The target is an N-acetyltransferase domain-containing protein from Anaerolineales bacteria, and the sequence used here may be just one domain of it.

Its sequence is: MSAQTISKVPQIIETKRLLIRCPQPRDGAALYQAISQSQVHLAPWLSWVHGLDFTPERAEISSLRNREQYLNGENMIMFIFLKASGALIGGSGLHDPDWNVPKFKIGYWQHVDYGGRGYMSEAVNAIVELAFGQLGAQRLHLECFPHNERSVALAQRCGFQLEARLAAYRRHHQTGELHDWLIFARFPE

The starting design is an 85-residue minibinder: QSDEGLSPGEKAANATQRAIERALIELFMVLTAIKRPLNERLAELEKEYKEAKKAGDKKRAKEVKEEIEIVKGAISAIKEIQKGI

A model of the two together, with the target as the first chain:
Amino acid sequence: MSAQTISKVPQIIETKRLLIRCPQPRDGAALYQAISQSQVHLAPWLSWVHGLDFTPERAEISSLRNREQYLNGENMIMFIFLKASGALIGGSGLHDPDWNVPKFKIGYWQHVDYGGRGYMSEAVNAIVELAFGQLGAQRLHLECFPHNERSVALAQRCGFQLEARLAAYRRHHQTGELHDWLIFARFPE
Amino acid sequence: QSDEGLSPGEKAANATQRAIERALIELFMVLTAIKRPLNERLAELEKEYKEAKKAGDKKRAKEVKEEIEIVKGAISAIKEIQKGI
Repeated sequence: MSAQTISKVPQIIETKRLLIRCPQPRDGAALYQAISQSQVHLAPWLSWVHGLDFTPERAEISSLRNREQYLNGENMIMFIFLKASGALIGGSGLHDPDWNVPKFKIGYWQHVDYGGRGYMSEAVNAIVELAFGQLGAQRLHLECFPHNERSVALAQRCGFQLEARLAAYRRHHQTGELHDWLIFARFPE
Repeated sequence: QSDEGLSPGEKAANATQRAIERALIELFMVLTAIKRPLNERLAELEKEYKEAKKAGDKKRAKEVKEEIEIVKGAISAIKEIQKGI
């Protein structure tokens, strides 16, 4: 992966309602508040939230680490802010890059108080446009449990199509129960 | 996550933990700053390697590649320390 390719990755995306940007120093306080308020609602779906021992200082370290990964073209996590209030309403980004293809995995999390308003679809669509239009992505994918109805709906709203259902693929991080796993994919047009 | 309702001993333990975490923020930032000149040197070496290969200079290409591996090793070691934070 060349330095010129990394230097061309935008650090800010604006949509009608959202500012979506690379993590910055001192984002830790906002991240801490958003995750702490949402932890009960996120933990069933995101293993990294379950059992999280989180502080404002650890959130700051996490933000700095995510920023460094972003600038290096590794996991490229962005924070999503509502323009009207400045509130941190979630995160999304491009994970597990294979710059040789290129291909990326889409991940996301949403602040519990901001669901049901189309914000995450708006953010993910903007990140998809970045990946296809500026990074030359040939494949994007999103993964979730079949019973994660919100993620299934989000994938479908954002134009991802079910590519695979992997039988008996993953144990749930809270219950230990064995579940199938869904892979949704989207390709350039 | 406030100290509200905590004993004096619990408050002291929390204050110590928070001080340690603030020190870890500073360490992370120092390690990032140390990596900056190594990443710059790596970019220079990769350019030199491509030039030596294009010119057919096998001796220079080998020497540059060996230095690339040393610099990559240093960067990787710093990244492993950062992962532990």

The site centers on a target helix, where Ile61 and Leu64 offer hydrophobic surface among the charged Glu57, Arg58, Glu60, Arg65 and Glu68, with loops at either end. The binder lays its first helix along this face, while its second helix and tail also reach in. All structures and outcomes here are computed predictions, plausible but untested by experiment.

What happens when the binder takes Arg18Leu/Phe28Trp/Met29Phe? It ranks far worse than the start, and the model cannot place it with confidence. Binder Arg18 had formed a salt bridge with target Glu57, which leucine cannot do. Phe28 and Met29 had rested on target Leu64, where larger rings may not fit.

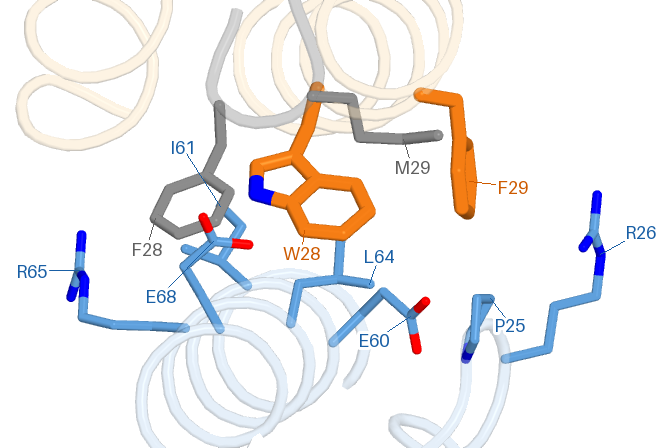
Phe28Trp and Met29Phe near target Leu64 and Arg65, with old side chains gray, new ones orange and target residues blue. Each close-up shows one of several predicted models, with close polar atoms joined by dashes; the description keeps to bonds found in a majority of the models.

How does Glu21Asn/Met29Asn/Ile85Phe fare? It comes out about level in the prediction, so the start is kept. Binder Asn21 loses the hydrogen bond to target Thr55 but no longer sets a negative charge beside Glu57. Asn29 only grazes target Leu64, and Phe85 trades packing on target Ile61 for a backbone hydrogen bond to Arg65. Gains and losses may cancel.

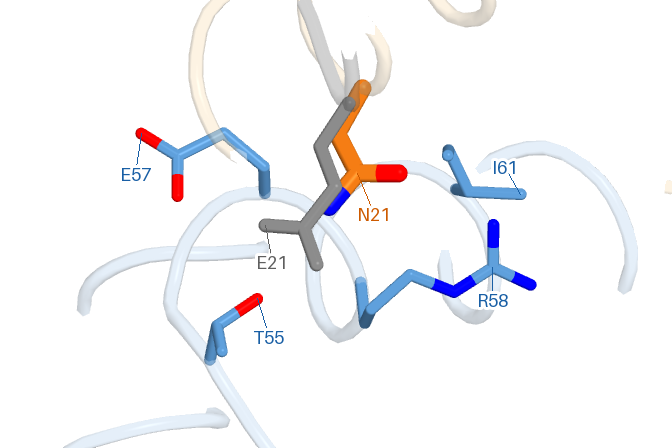
Glu21Asn beside target Thr55, Glu57 and Arg58.

What about Arg22His/Met29Val/Gln82Val? This round ranks worse. Binder His22 holds target Glu57 by a hydrogen bond in place of a salt bridge, and Val29 hardly reaches target Leu64. On the second helix, Val82 keeps the backbone hydrogen bond to target Arg65 but has no polar group for Glu68. Weaker pairing with the glutamates could explain the decline.

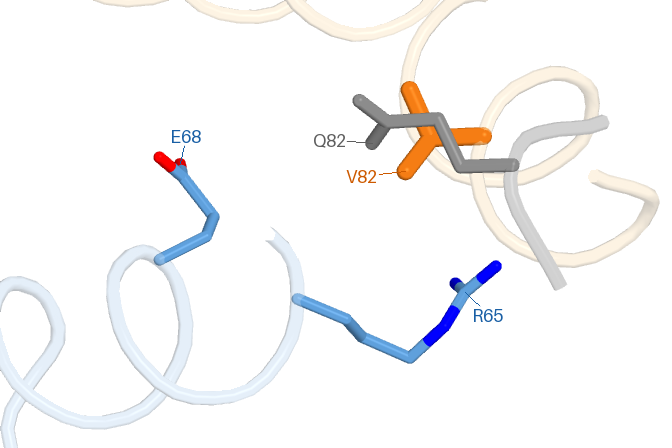
Gln82Val with target Arg65 and Glu68.

Where does Glu21Lys/Ile25Val/Phe28Ile lead? It falls far behind in the prediction, with no reliable placement. Binder Ile25 had packed against target Glu57, Glu60 and Ile61, and Phe28 against Leu64 and Arg65, so shrinking both may hollow out the interface. Lys21 might suit target Glu57, but could be repelled by neighboring Arg58.

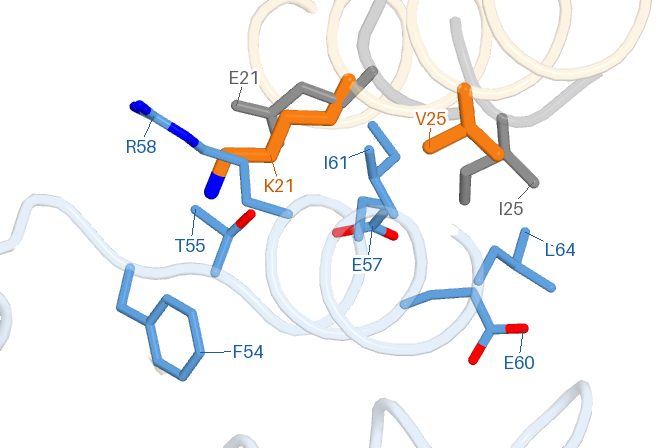
Glu21Lys and Ile25Val, laid onto the earlier design's pose, near target Glu57, Arg58 and Ile61.

What does Asn14Arg/Gln17Lys/Glu21Gly do? Predicted affinity is higher, making this the best design so far, and all three substitutions carry forward. Binder positions 14 and 17 previously had no lasting contact. Now Arg14 hydrogen-bonds to target Tyr32 and the Phe54 backbone and lies against Thr55, while Lys17 packs on target Leu52 and forms a salt bridge with Asp53. Binder Leu6 also meets that leucine.

Gly21 gives up the hydrogen bond to target Thr55 but removes the like charge near Glu57. The longer, positive side chains appear to extend the interface onto the target's loop, though no substitution can be credited alone.

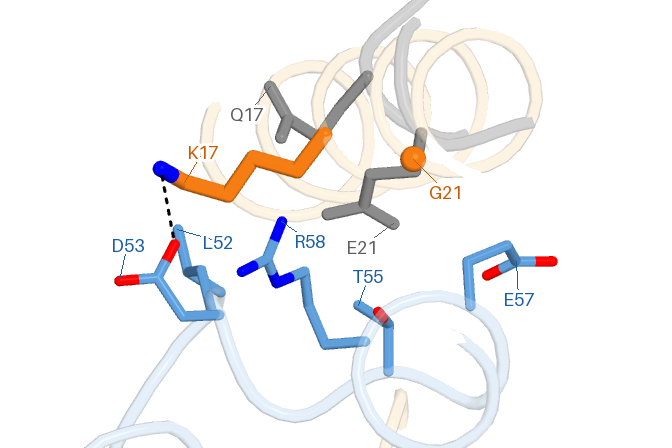
Glu21Gly and Gln17Lys near target Leu52, Asp53 and Glu57.

How does that design respond to Glu10Met/Arg14Val/Lys35Asp? It ranks far worse, and the binder shifts on the target. Binder Val14 makes none of arginine's contacts, Met10 finds no partner, and Leu6 and Lys17 lose their packing on the loop. Farther along, Asp35 forfeits the salt bridge to target Glu68. The helix seems to loosen at both ends of the site.

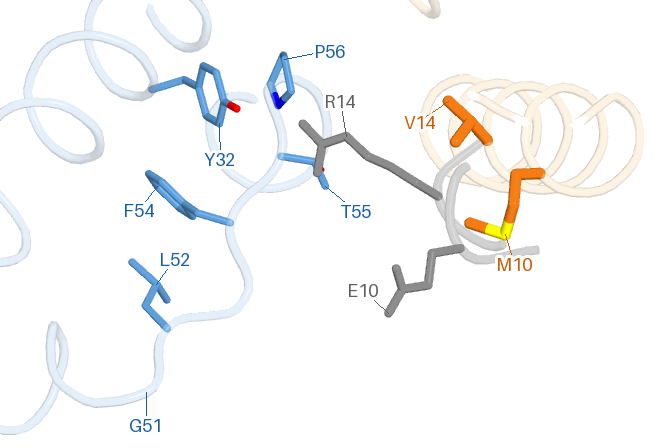
Arg14Val and Glu10Met near target Tyr32, Leu52 and Phe54.

What comes of Glu10Arg/Arg22Glu/Thr32Pro? The variant comes out far behind, and its predicted position is uncertain. Binder Glu22 replaces a salt-bridge partner of target Glu57 with a like charge. Proline removes binder Thr32's hydrogen bond to target Glu68 and tends to kink a helix. Either seems more disruptive than changing Glu10, which only brushed target Leu52.

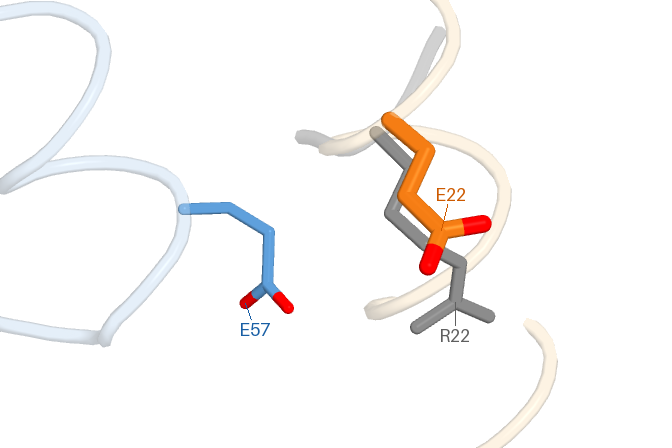
Arg22Glu beside target Glu57.

And Lys17Leu/Phe28Val/Ile85Tyr? Predicted affinity is lower. Binder Leu17 still packs on target Leu52 and Asp53, but without the salt bridge. Val28 reaches only target Leu64, whereas phenylalanine also covered Arg65 and Glu68. Tyr85 stays on target Ile61 but loses a backbone hydrogen bond to Arg58. Small gains elsewhere apparently fail to compensate.

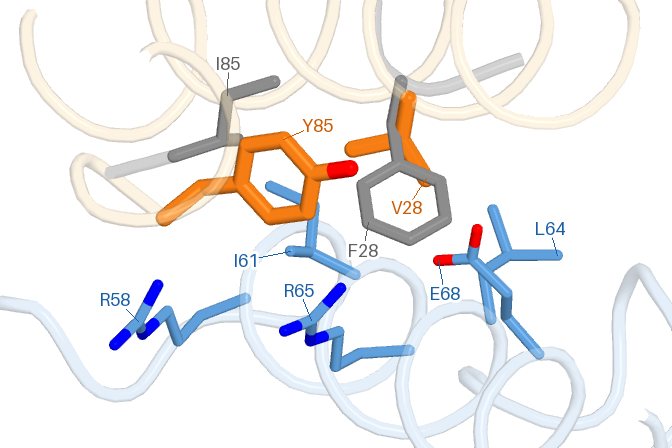
Ile85Tyr and Phe28Val near target Ile61, Leu64 and Arg65.

What is the effect of Ser2Leu/Phe28Asn/Ile85Met? This round ranks far worse. The small, polar Asn28 of the binder scarcely meets target Leu64, and binder Met29 loses its hold there too. Met85 no longer packs on target Ile61, and Leu2 contacts nothing steadily. Poorer coverage of the hydrophobic patch is the likely cause.

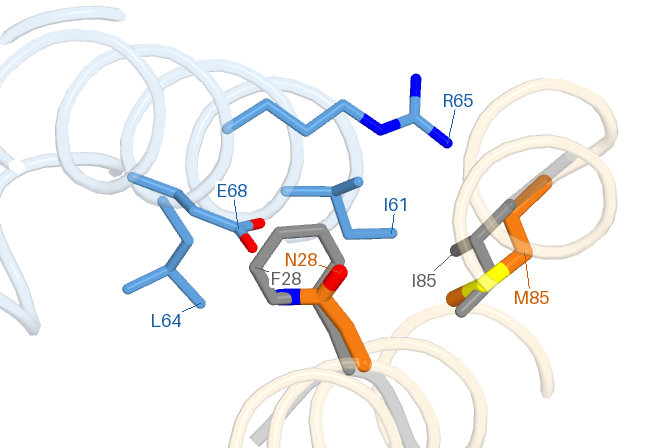
Ile85Met and Phe28Asn near target Ile61 and Leu64.

What follows from Glu10Ile/Arg14His/Leu24Ile? Predicted affinity is much lower. Binder Ile24 gains packing on target Ile61, but Ile10 and His14 have no stable partners, and Leu6 and Lys17 again lose their packing on the loop. Histidine, like valine, may be too short to stand in for arginine, although position 10 changes in both rounds as well.

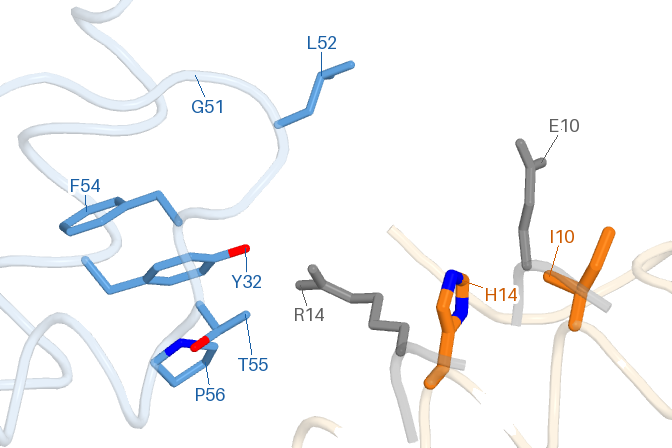
Arg14His and Glu10Ile near target Tyr32, Phe54 and Thr55.

How does Lys35Arg/Lys79Glu/Lys83Leu compare? It comes out behind in the prediction. Binder Arg35 keeps the positive charge yet loses the salt bridge to target Glu68, so geometry presumably matters too. On the second helix, Glu79 turns a salt bridge with target Glu74 into a meeting of like charges. Leu83, like the lysine before it, merely skims target Arg65.

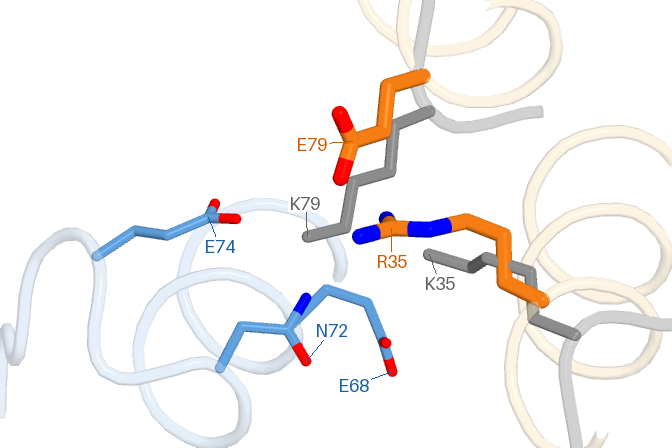
Lys35Arg and Lys79Glu with target Glu68, Asn72 and Glu74.

What happens with Gly21Asp/Asn39Glu/Glu40Ala? It ranks better and becomes the best design so far, with all three substitutions retained. Where glycine made little contact, binder Asp21 packs against target Glu57, Arg58 and Ile61 and forms a salt bridge with Arg58. Being shorter than the original glutamate, it may hold its charge in a better place.

Binder Arg36 also gains a salt bridge to target Glu68, while Ala40 stays out of contact. There are costs: binder Glu39 sits near target Glu68, binder Arg36 sits near target Arg67, and binder Arg14 loses its hydrogen bonds. The new salt bridges plausibly outweigh these.

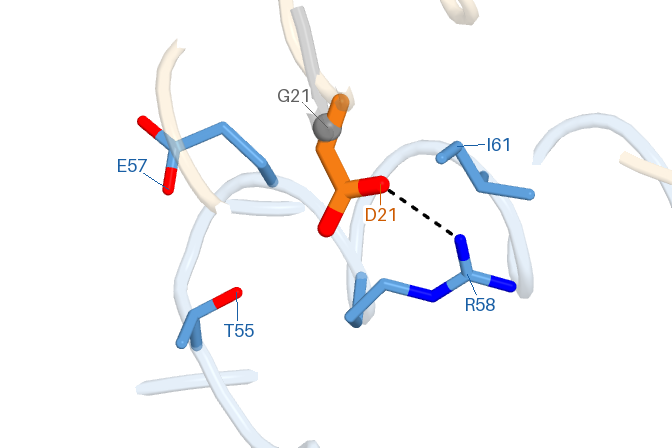
Gly21Asp among target Glu57, Arg58 and Ile61.

What does Gln1Met/Arg18Phe/Arg36Asn bring? A large drop in predicted affinity. Binder Phe18 still lies against target Glu57 but cannot pair with its charge, and Arg22 loses its salt bridge there too. Binder Asn36 lets go of target Glu68, and Met1 lacks glutamine's hydrogen bond to target Gln39. Nonpolar contact seems a poor replacement for these polar links.

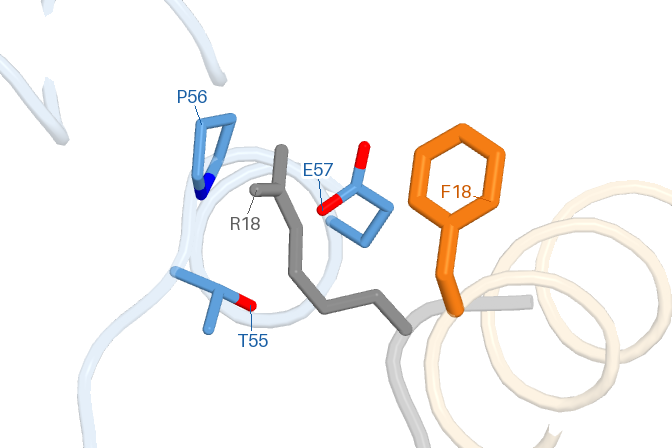
Arg18Phe beside target Thr55, Pro56 and Glu57.

Where does Asp21Asn/Leu24Arg/Glu46Ala land? It ranks far worse, with no dependable binding arrangement. Binder Asn21 lacks the charge that paired with target Arg58, and Arg24 puts a bulky positive group where leucine brushed target Ile61. Glu46 had been peripheral. Since Asn21 appeared earlier in a level result, Arg24 may bear much of the blame.

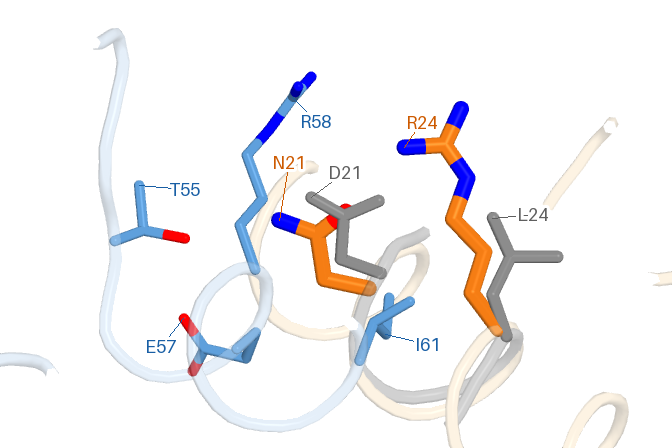
Asp21Asn and Leu24Arg near target Arg58 and Ile61.

What about Lys35Glu/Glu46Met/Lys50Ile? The design comes out behind in the prediction. Binder Glu35 faces target Glu68 with a like charge in place of a salt bridge, and binder Lys79 loses its pairing with target Glu74. Positions 46 and 50 give up only faint contacts with target Ala3 and Gln4, so the charge reversal is the likeliest cause.

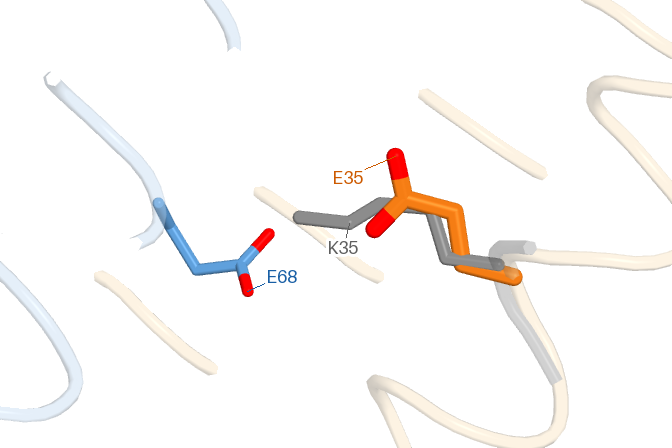
Lys35Glu beside target Glu68.

How does the binder take Arg22Leu/Leu24Val/Ile25Thr? It ranks far worse, and the model finds no convincing way to seat it. Binder Leu22 cannot form arginine's salt bridge with target Glu57. Thr25 is smaller and more polar than the isoleucine that lay on target Ile61, and Val24 trims a neighboring side chain. Charge pairing and central packing probably both suffer.

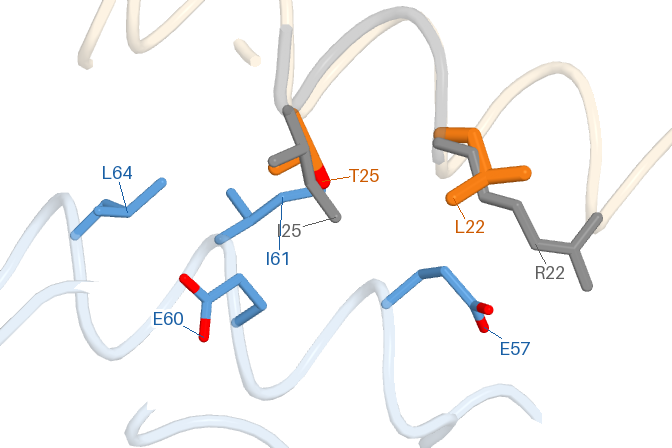
Ile25Thr and Arg22Leu near target Glu57, Glu60 and Ile61.

What results from Lys17Leu/Phe28Ala/Lys35Met? It falls far behind in the prediction, leaving the placement in doubt. The binder gives up the lysines that paired with target Asp53 and Glu68, along with the ring spanning target Leu64, Arg65 and Glu68. That likely weakens the middle of the interface and both flanks together.

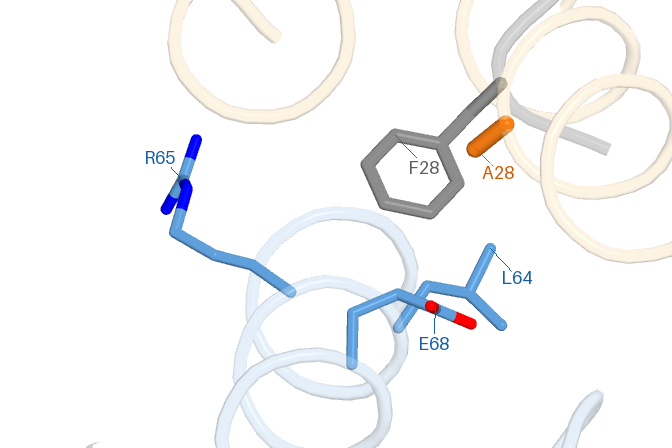
Phe28Ala opposite target Leu64, Arg65 and Glu68.

And what of Arg22Asp/Thr32Lys/Ile85Trp? This ranks far worse, again without a trustworthy placement. Binder Asp22 brings a negative charge to the position that paired with target Glu57, and Trp85 may be too large for isoleucine's place against target Ile61. Lys32 could in principle suit target Glu68, which threonine was only grazing, but its own effect cannot be separated.

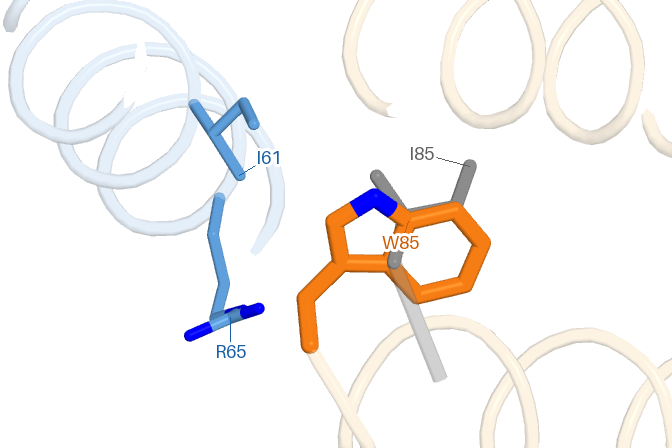
Ile85Trp near target Ile61 and Arg65.

The overall best design therefore differs from the start by Asn14Arg/Gln17Lys/Glu21Asp/Asn39Glu/Glu40Ala. It ranks far better than the start, and its interface is predicted with confidence.

Its sequence is: QSDEGLSPGEKAARATKRAIDRALIELFMVLTAIKRPLEARLAELEKEYKEAKKAGDKKRAKEVKEEIEIVKGAISAIKEIQKGI

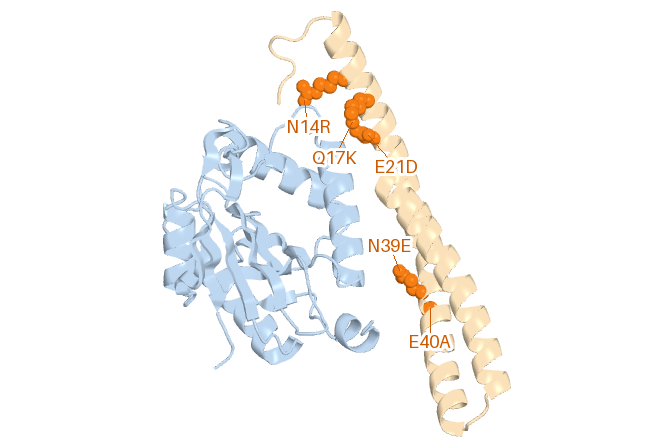
The whole final complex, with the target pale blue, the binder pale orange and side chains that differ from the start as orange spheres.

So what does this target want from a binder? The predictions favor a hydrophobic center, with binder Ile25 on target Ile61 and binder Phe28 across target Leu64 and Arg65. Every variant that replaces either one ranks worse, though always alongside other substitutions. Binder Met29 and Ile85 add packing but seem more tolerant.

Around that center, the predictions favor matched charges. Binder Lys17 pairs with target Asp53, binder Arg18 and Arg22 with target Glu57, binder Lys35 and Arg36 with target Glu68, and binder Lys79 with target Glu74. At binder position 21, a short acidic side chain suits target Arg58. Binder Arg14 is a less certain asset, since its hydrogen bonds do not persist.

The predictions weigh against shrinking the central side chains or making them polar, and against exchanging those positive residues for neutral or acidic ones. Proline within the contact helix and arginine at binder position 24 also look best avoided.